Substitutions in a minibinder against a MarR family transcriptional regulator

The target is a MarR family transcriptional regulator from Burkholderia lata.

Target sequence: MFRREIGISRRDWRILAFVGQFPELNLTRLAELTELDTVVASRCVTQLVQRGLLDNTRQPTNKRVSALRLTEPGKVVYEQARMAGRQYNVEFAACLTDEEARQLETLMGKLEARAEELTQRQIELSRGVEGDSGDE

Starting binder sequence: PSPEEIKKNKPSATDESEAFFKAFPKNQKDIVEDPKLSKKQKASKLKILNLKGTKQTFKLLLAVFQYIRYDAAQ

Folding the sequences together gives this model.
């Protein structure tokens, strides 16, 4: 909701966020951080540059490497989206005390670890099934 | 921005979960319809797939909750 009110997508916001946090970020590194393939990342960056939110300067020593930065309008758009998101997160978390929140993190971590343990156990049992030939 | 701030902004766990659950129906179908698997092998592989889904669910919930708390505290 708040991202659509500001006129940027979740993907665009993530790109602006990483570029703002890491000065002179190149396209290859940005694609890695955002977990986008390079073609998709390049398309998104091109669109944000066209909207005046990013600036993309090629390195003098290697024209295939770029250095990305937020423009002043890009900083404004990023902060507007961040502030709206933060306000929502404050309201969402307000129902829990700090202690309750820490306990919930611990408990969810326990369940993730248990699911991983049971997964690995089942994989080992599956190897026995494959080794015994499943022609029953 | 510090490495700690990068870790606190774990949007990659959300993308990982999206990829897993998007592929889940096909992965399930591939097991069920594999003519080279015995009934017992299918049951075992489906159990593994479901356990991976459970793990991914809590990994996502934890990552999202940690991000919400981190962001709210800024």
């Amino acid at each position: 909701m708040f991202r659509r009110e500001i006129g940027i997508s979740r993907r665009d916001w993530r790109i602006l966020a990483f570029v703002g946090q890491f000065p002179e970020l190149n396209l290859t590194r940005l694609a890695e951080l955002t977990e986008l393939d390079t073609v998709v990342a390049s398309r998104c960056v091109t669109q944000l540059v066209q909207r005046g939110l990013l600036d993309n300067t090629r390195q003098p020593t290697n024209k295939r490497v770029s250095a990305l930065r937020l423009t002043e309008p890009g900083k404004v758009v990023y902060e507007q989206a961040r502030m709206a998101g933060r306000q929502y997160n404050v309201e969402f978390a307000a129902c829990l005390t700090d202690e309750e929140a820490r306990q919930l993190e611990t408990l969810m971590g326990k369940l993730e670890a248990r699911a991983e343990e049971l997964t690995q156990r089942q994989i080992e049992l599956s190897r026995g099934v494959e080794g015994d030939s499943g022609d029953e | 921005p510090s490495p700690e701030e990068i870790k606190k902004n774990k949007p990659s766990a959300t993308d990982e979960s999206e990829a897993f659950f998007k592929a889940f129906p096909k992965n399930q179908k591939d097991i069920v319809e594999d003519p080279k698997l015995s009934k017992k092998q299918k049951a075992s592989k489906l159990k593994i797939l479901n356990l991976k889904g459970t793990k991914q669910t809590f990994k996502l919930l934890l990552a999202v909750f940690q991000y919400i708390r981190y962001d709210a505290a800024q």

All structures here are computed, and every effect on binding is a prediction drawn from them, not a measurement.

1. The first design combines F65V and I68Q in the binder's second helix, where Phe65 lies against target Leu96, Ala101, Leu104, Glu105 and Met108, and Ile68 against target Asn89 and Phe92. Predicted binding places it far below the starting design. No reliable bound arrangement emerges, plausibly because a smaller side chain and a polar one cover this largely hydrophobic surface poorly.

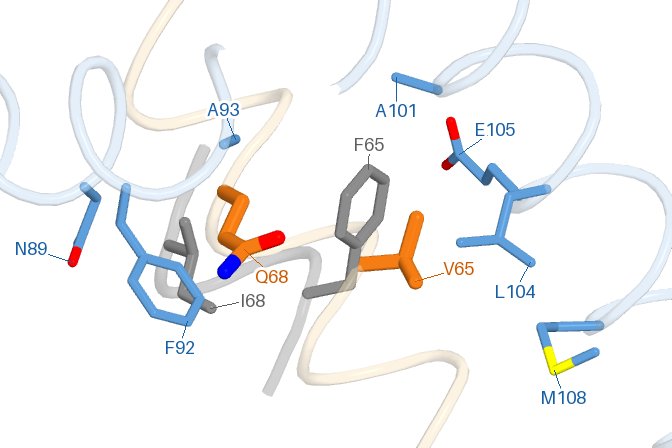
F65V and I68Q near target Phe92, Leu104 and Met108, with old side chains in gray, new ones in orange and target residues in blue. Here and below, any dashes link polar atoms that lie close in one sampled model; only those that persist from model to model count as bonds in the text.

2. S44D replaces a serine hydrogen-bonded to target Gln122, and A72V an alanine resting on target Asn89 and Val90. For this pair, predicted binding is steady. The binder shifts, with Asp44 only grazing target Gln122 and Ser126, while Val72 keeps the alanine's contacts and adds a backbone hydrogen bond to target Arg86. Small gains and losses may cancel.

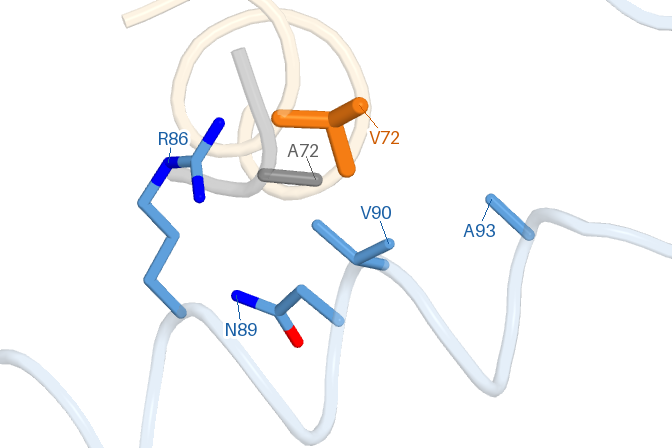
A72V beside target Arg86, Asn89 and Val90.

3. In the first helix, K7V replaces a lysine with no stable target contact, and P11F a proline touching target Arg14. With these substitutions, affinity is expected to increase. Val7 meets target Phe18 and Phe22, Phe11 meets target Arg14 and Phe18, and binder Glu4 gains a salt bridge to target Arg29. Covering the aromatic patch probably helps, though neither substitution can be credited alone. Both are carried forward.

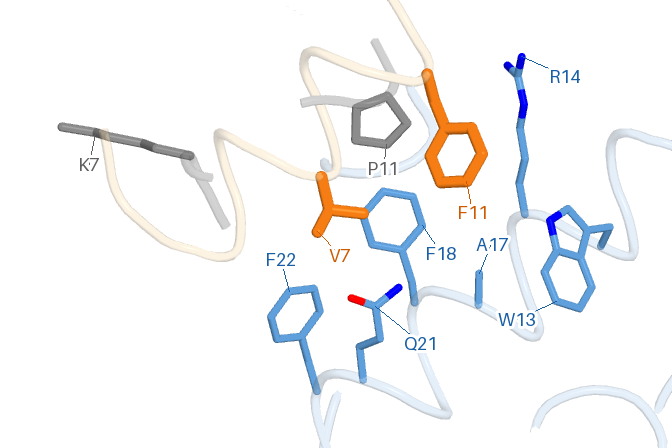
K7V and P11F with target Arg14, Phe18 and Phe22.

4. K8T alters a lysine lying along target Leu33 and Glu35, and F58Y a phenylalanine against target Leu111 and Glu112. The prediction for the pair is affinity-reducing relative to the best design so far. Thr8 hydrogen-bonds to the backbone of target Leu33, Tyr58 keeps the same neighbors, and binder Gln66 loses its hydrogen bond to target Glu105. The cost could lie in threonine's shorter reach or in partly burying the tyrosine hydroxyl.

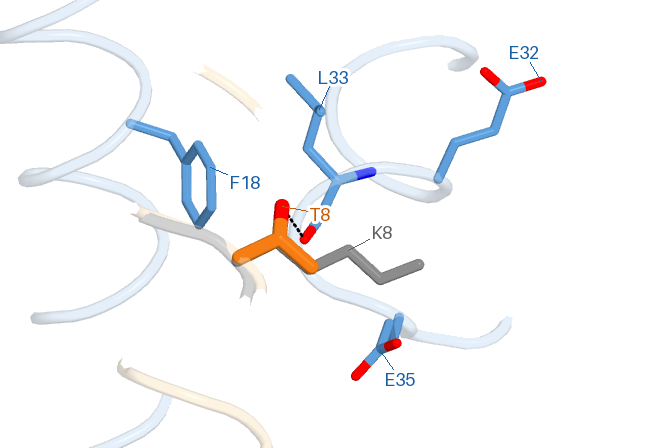
K8T near target Leu33 and Glu35.

5. I68S changes the isoleucine on target Asn89 and Phe92, and R69D an arginine that touches target Ala101 and forms a salt bridge with Glu105. Modeling puts this design far below the best design so far. The binder cannot be placed with confidence. Lost hydrophobic cover, or a new negative charge near target Glu105, could be responsible.

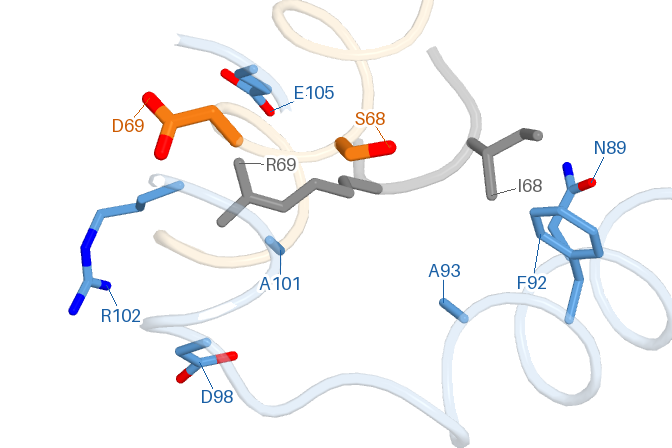
I68S and R69D laid onto the earlier design's pose, near target Asn89, Phe92 and Glu105.

6. D71R replaces an aspartate that pairs with target Arg82, contacts Arg86 and hydrogen-bonds to Asn89, while A72G trims the alanine on target Asn89 and Val90. For these substitutions, computed binding is lower. Arg71 brings its positive charge close to target Arg82, and Gly72 makes little contact. Charge repulsion and glycine's low helix propensity are both plausible causes.

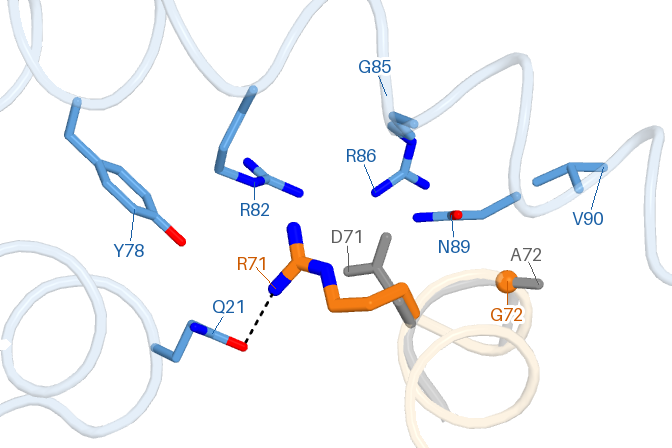
D71R and A72G with target Arg82, Asn89 and Val90.

7. L61I changes a leucine that skims target Met108, and A72S the alanine on target Asn89 and Val90. With both in place, affinity is predicted to decrease. Ile61 engages target Met108 more fully, and Ser72 retains its neighbors but loses a backbone hydrogen bond to target Arg86. Both new residues favor helices less than the old ones, which may outweigh the added contact.

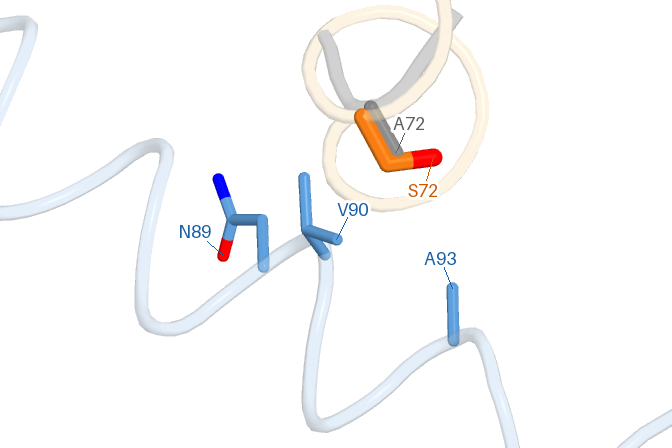
A72S beside target Asn89, Val90 and Ala93.

8. E18L replaces a glutamate paired with target Arg10, and L61W enlarges the leucine at the edge of target Met108. The pair is predicted to be affinity-neutral. Leu18 and Trp61 hardly reach those respective partners. The salt bridge therefore seems dispensable here, and the larger ring finds no additional target surface.

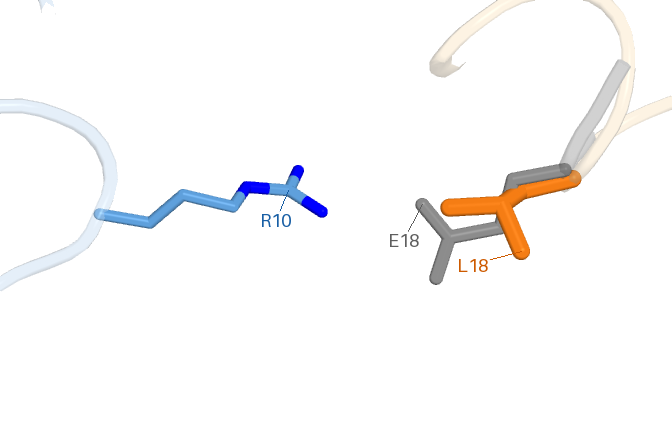
E18L near target Arg10.

9. S44N stands alone, replacing a serine that now hydrogen-bonds to target Gln122 and Ser126. Predicted binding places it above the best design so far. Asn44 keeps the bond to Gln122 and rests against Ser126, so a longer, neutral amide may fit this polar surface better. Far away, binder Lys8 gains contact with target Phe18, and binder Tyr70 a hydrogen bond to target Gln21, so the cause need not be wholly local. S44N is carried forward with K7V and P11F.

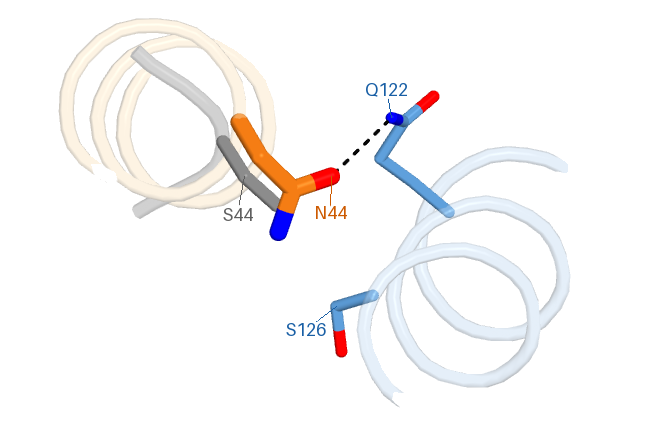
S44N with target Gln122 and Ser126.

10. K55R exchanges a lysine that lies across target Glu112, Ala115 and Glu116 and forms a salt bridge with the last. For K55R, modeled binding is unchanged. Arg55 pairs with both glutamates, but an extra salt bridge may yield little once the charged groups have given up their water.

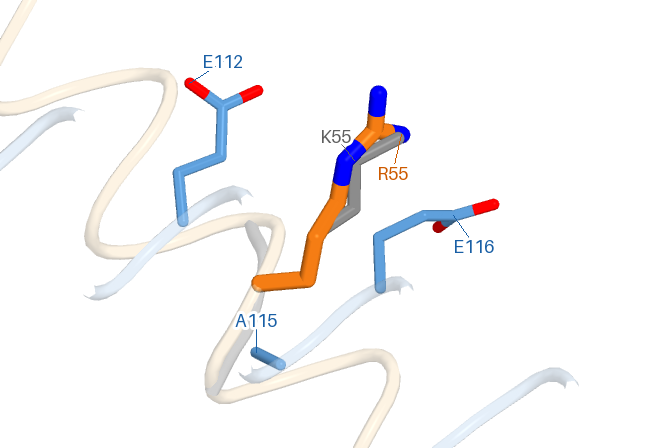
K55R with target Glu112, Ala115 and Glu116.

11. V7M changes the valine on target Phe18 and Phe22, and F11D the phenylalanine on target Arg14 and Phe18. After these substitutions, affinity is expected to stay about the same. Met7 additionally reaches target Ala17 and Gln21, while Asp11 leaves Phe18 and forms a salt bridge with target Arg14. These gains may offset the loss of the ring and of binder Glu4's bridge to target Arg29.

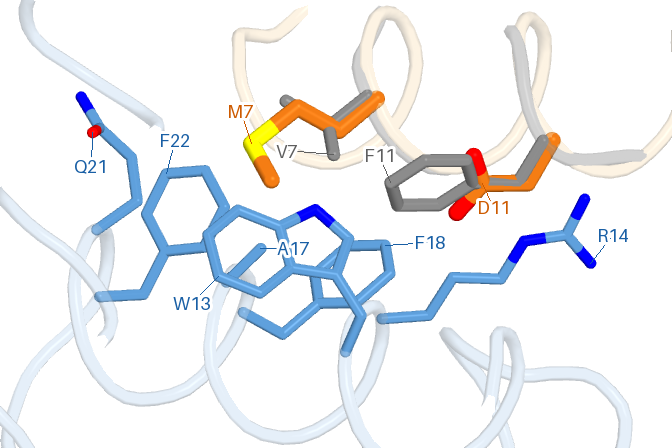
V7M and F11D near target Arg14, Phe18, Gln21 and Phe22.

12. D71Y substitutes the aspartate held among target Arg82, Arg86 and Asn89. The prediction is strongly affinity-reducing. Tyr71 gives up all these partners and instead touches and hydrogen-bonds to target Gln21. As the only substitution, it points to a preference for a compact, negatively charged side chain beside the target's arginines, consistent with design 6.

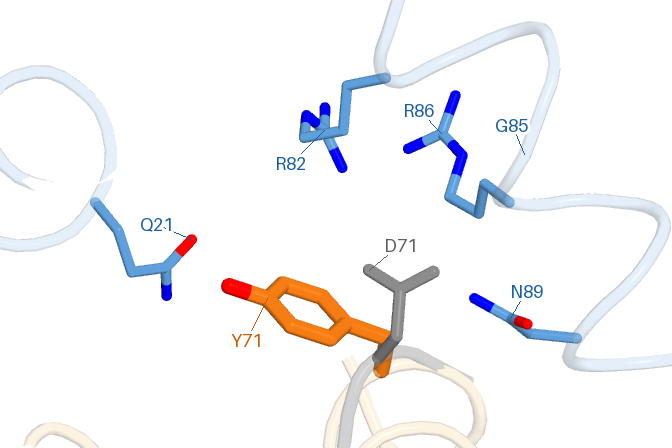
D71Y with target Gln21, Arg82, Arg86 and Asn89.

13. Y67Q replaces a tyrosine in marginal contact with target Asn89, and R69F the arginine on target Ala101 and Glu105. Computed binding falls far below that of the best design so far. Gln67 remains marginal, while Phe69 spreads over target Ala93, Leu96, Ala101, Leu104 and Glu105. Binder Phe65 trades target Leu96 and Ala101 for Phe92, suggesting that the rings compete for one site, although Y67Q may also contribute.

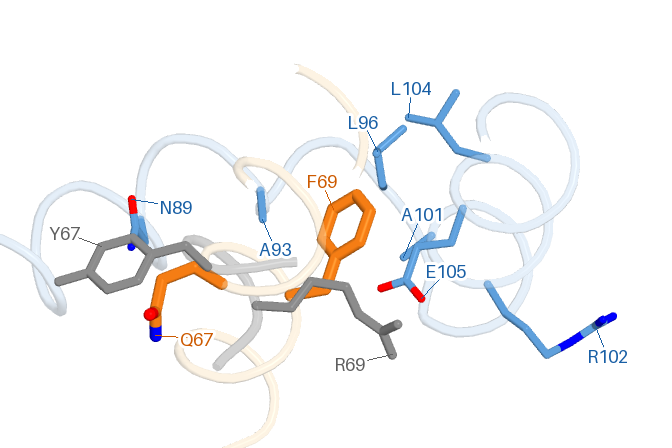
Y67Q and R69F near target Asn89, Leu96, Ala101 and Glu105.

14. L51M alters a leucine on target Leu118 and Thr119, and K52T a lysine also on Thr119. For this pair, predicted binding holds steady. Met51 keeps the leucine's partners and extends to target Gln122, whereas Thr52 scarcely reaches the target. Methionine appears to fill the same hydrophobic role, and scattered gains and losses elsewhere may balance.

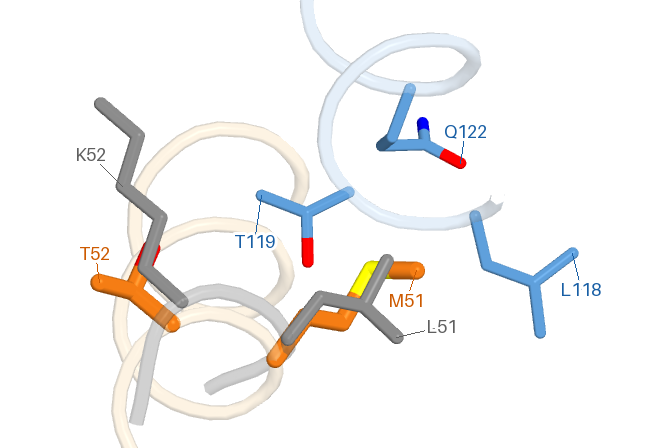
L51M and K52T with target Leu118, Thr119 and Gln122.

15. Q41L changes a glutamine that brushes target Val129 and Glu130, and I48K an isoleucine against target Gln122 and Ile123. With these changes, modeled affinity stays roughly where it was. Leu41 remains peripheral, and Lys48 keeps the isoleucine's partners, probably because its aliphatic stem supplies similar contact.

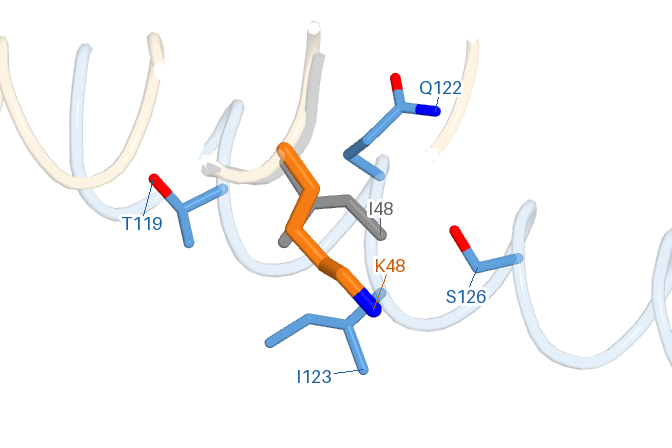
I48K beside target Gln122 and Ile123.

16. R69I replaces only the arginine that touches target Ala101 and pairs with Glu105. The computed effect is affinity-neutral. Ile69 retains just the contact with Ala101, so the salt bridge appears unnecessary. Its loss alone is thus unlikely to explain designs 5 and 13, where the particular replacement or the accompanying substitution probably matters more.

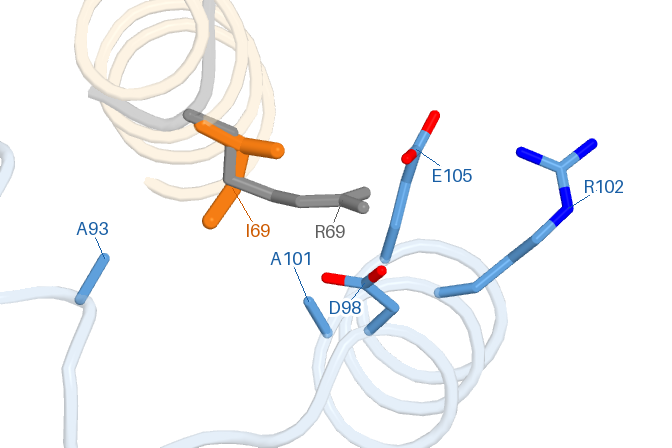
R69I near target Ala101 and Glu105.

17. D15S changes a first-helix aspartate that forms salt bridges with target Arg10 and Arg14. The prediction places it below the best design so far. Ser15 makes only glancing contact with Arg14, and a new hydrogen bond from binder Ser12 to target Glu35 apparently does not compensate. This basic patch seems to favor a negative charge at position 15.

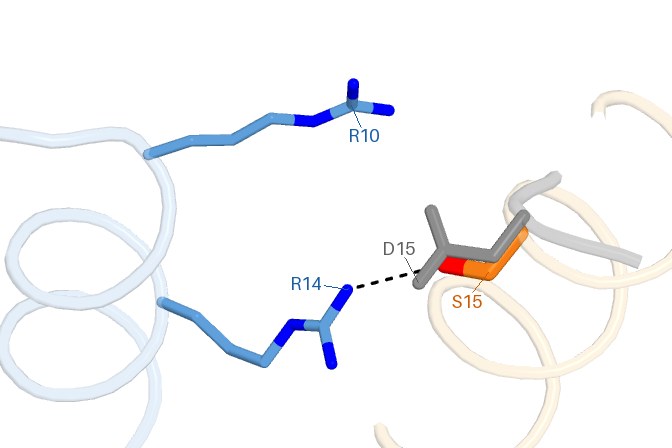
D15S with target Arg10 and Arg14.

18. F11S replaces the ring on target Arg14 and Phe18, and K52D the lysine on target Thr119. For this combination, predicted binding is lower. Ser11 hydrogen-bonds to Arg14 but leaves Phe18, and Asp52 is almost out of contact. Serine offers neither a broad surface nor a charge, and aspartate may be unfavorable near the target's acidic residues, but the two effects cannot be separated.

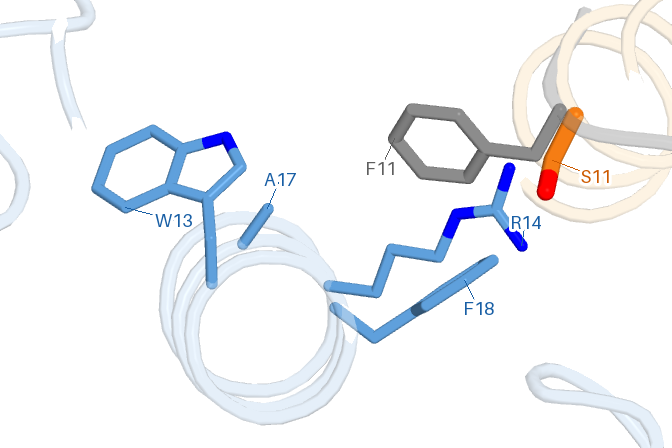
F11S near target Arg14 and Phe18.

19. F11D now appears alone, again replacing the phenylalanine on target Arg14 and Phe18. In this case, affinity is expected to remain about level. Asp11 lies against Arg14 and forms a salt bridge with it, which plausibly makes up for the lost aromatic contact without help from V7M.

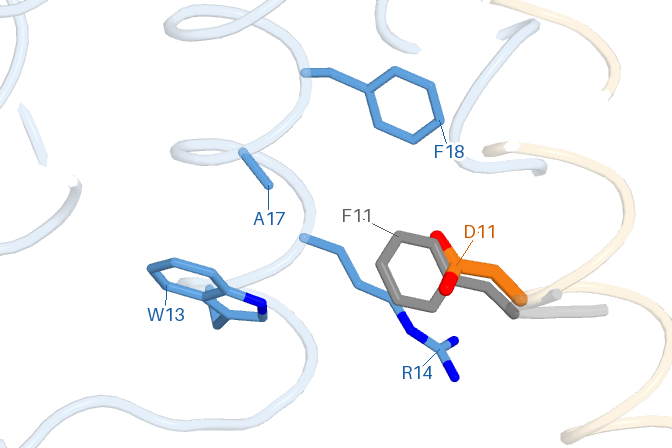
F11D beside target Arg14 and Phe18.

The best design overall is design 9, which carries K7V, P11F and S44N. Its interface is modeled with confidence, and its predicted binding is far better than that of the starting design.

Final binder sequence: PSPEEIVKNKFSATDESEAFFKAFPKNQKDIVEDPKLSKKQKANKLKILNLKGTKQTFKLLLAVFQYIRYDAAQ

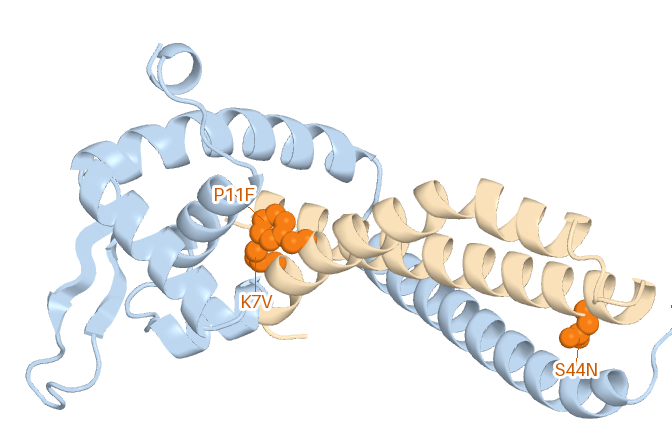
The whole final complex, with the target in pale blue, the binder in pale orange and the side chains that differ from the start as orange spheres.

The predictions favor a binder that engages this target with both helices. On the first, they favor a nonpolar residue at position 7 over target Phe18 and Phe22, and an aspartate at position 15 beside target Arg10 and Arg14. Position 11 accepts either phenylalanine for packing or aspartate for pairing with target Arg14. On the second helix, the clearest preferences are asparagine at position 44, against target Gln122 and Ser126, and aspartate at position 71, among target Arg82, Arg86 and Asn89. Binder Phe65 and Ile68 appear to form a hydrophobic anchor on the target surface from Phe92 to Met108, although the evidence comes from paired substitutions.

The predictions argue against removing the negative charge at position 15 or 71 and against making the anchor smaller or more polar. Less certainly, since each comes with a second substitution, they disfavor aspartate or phenylalanine at position 69, glycine or serine at 72, and serine at 11. Positions 18, 41, 48, 51 and 55 tolerate the replacements tried, but an added contact or salt bridge does not by itself ensure higher predicted affinity.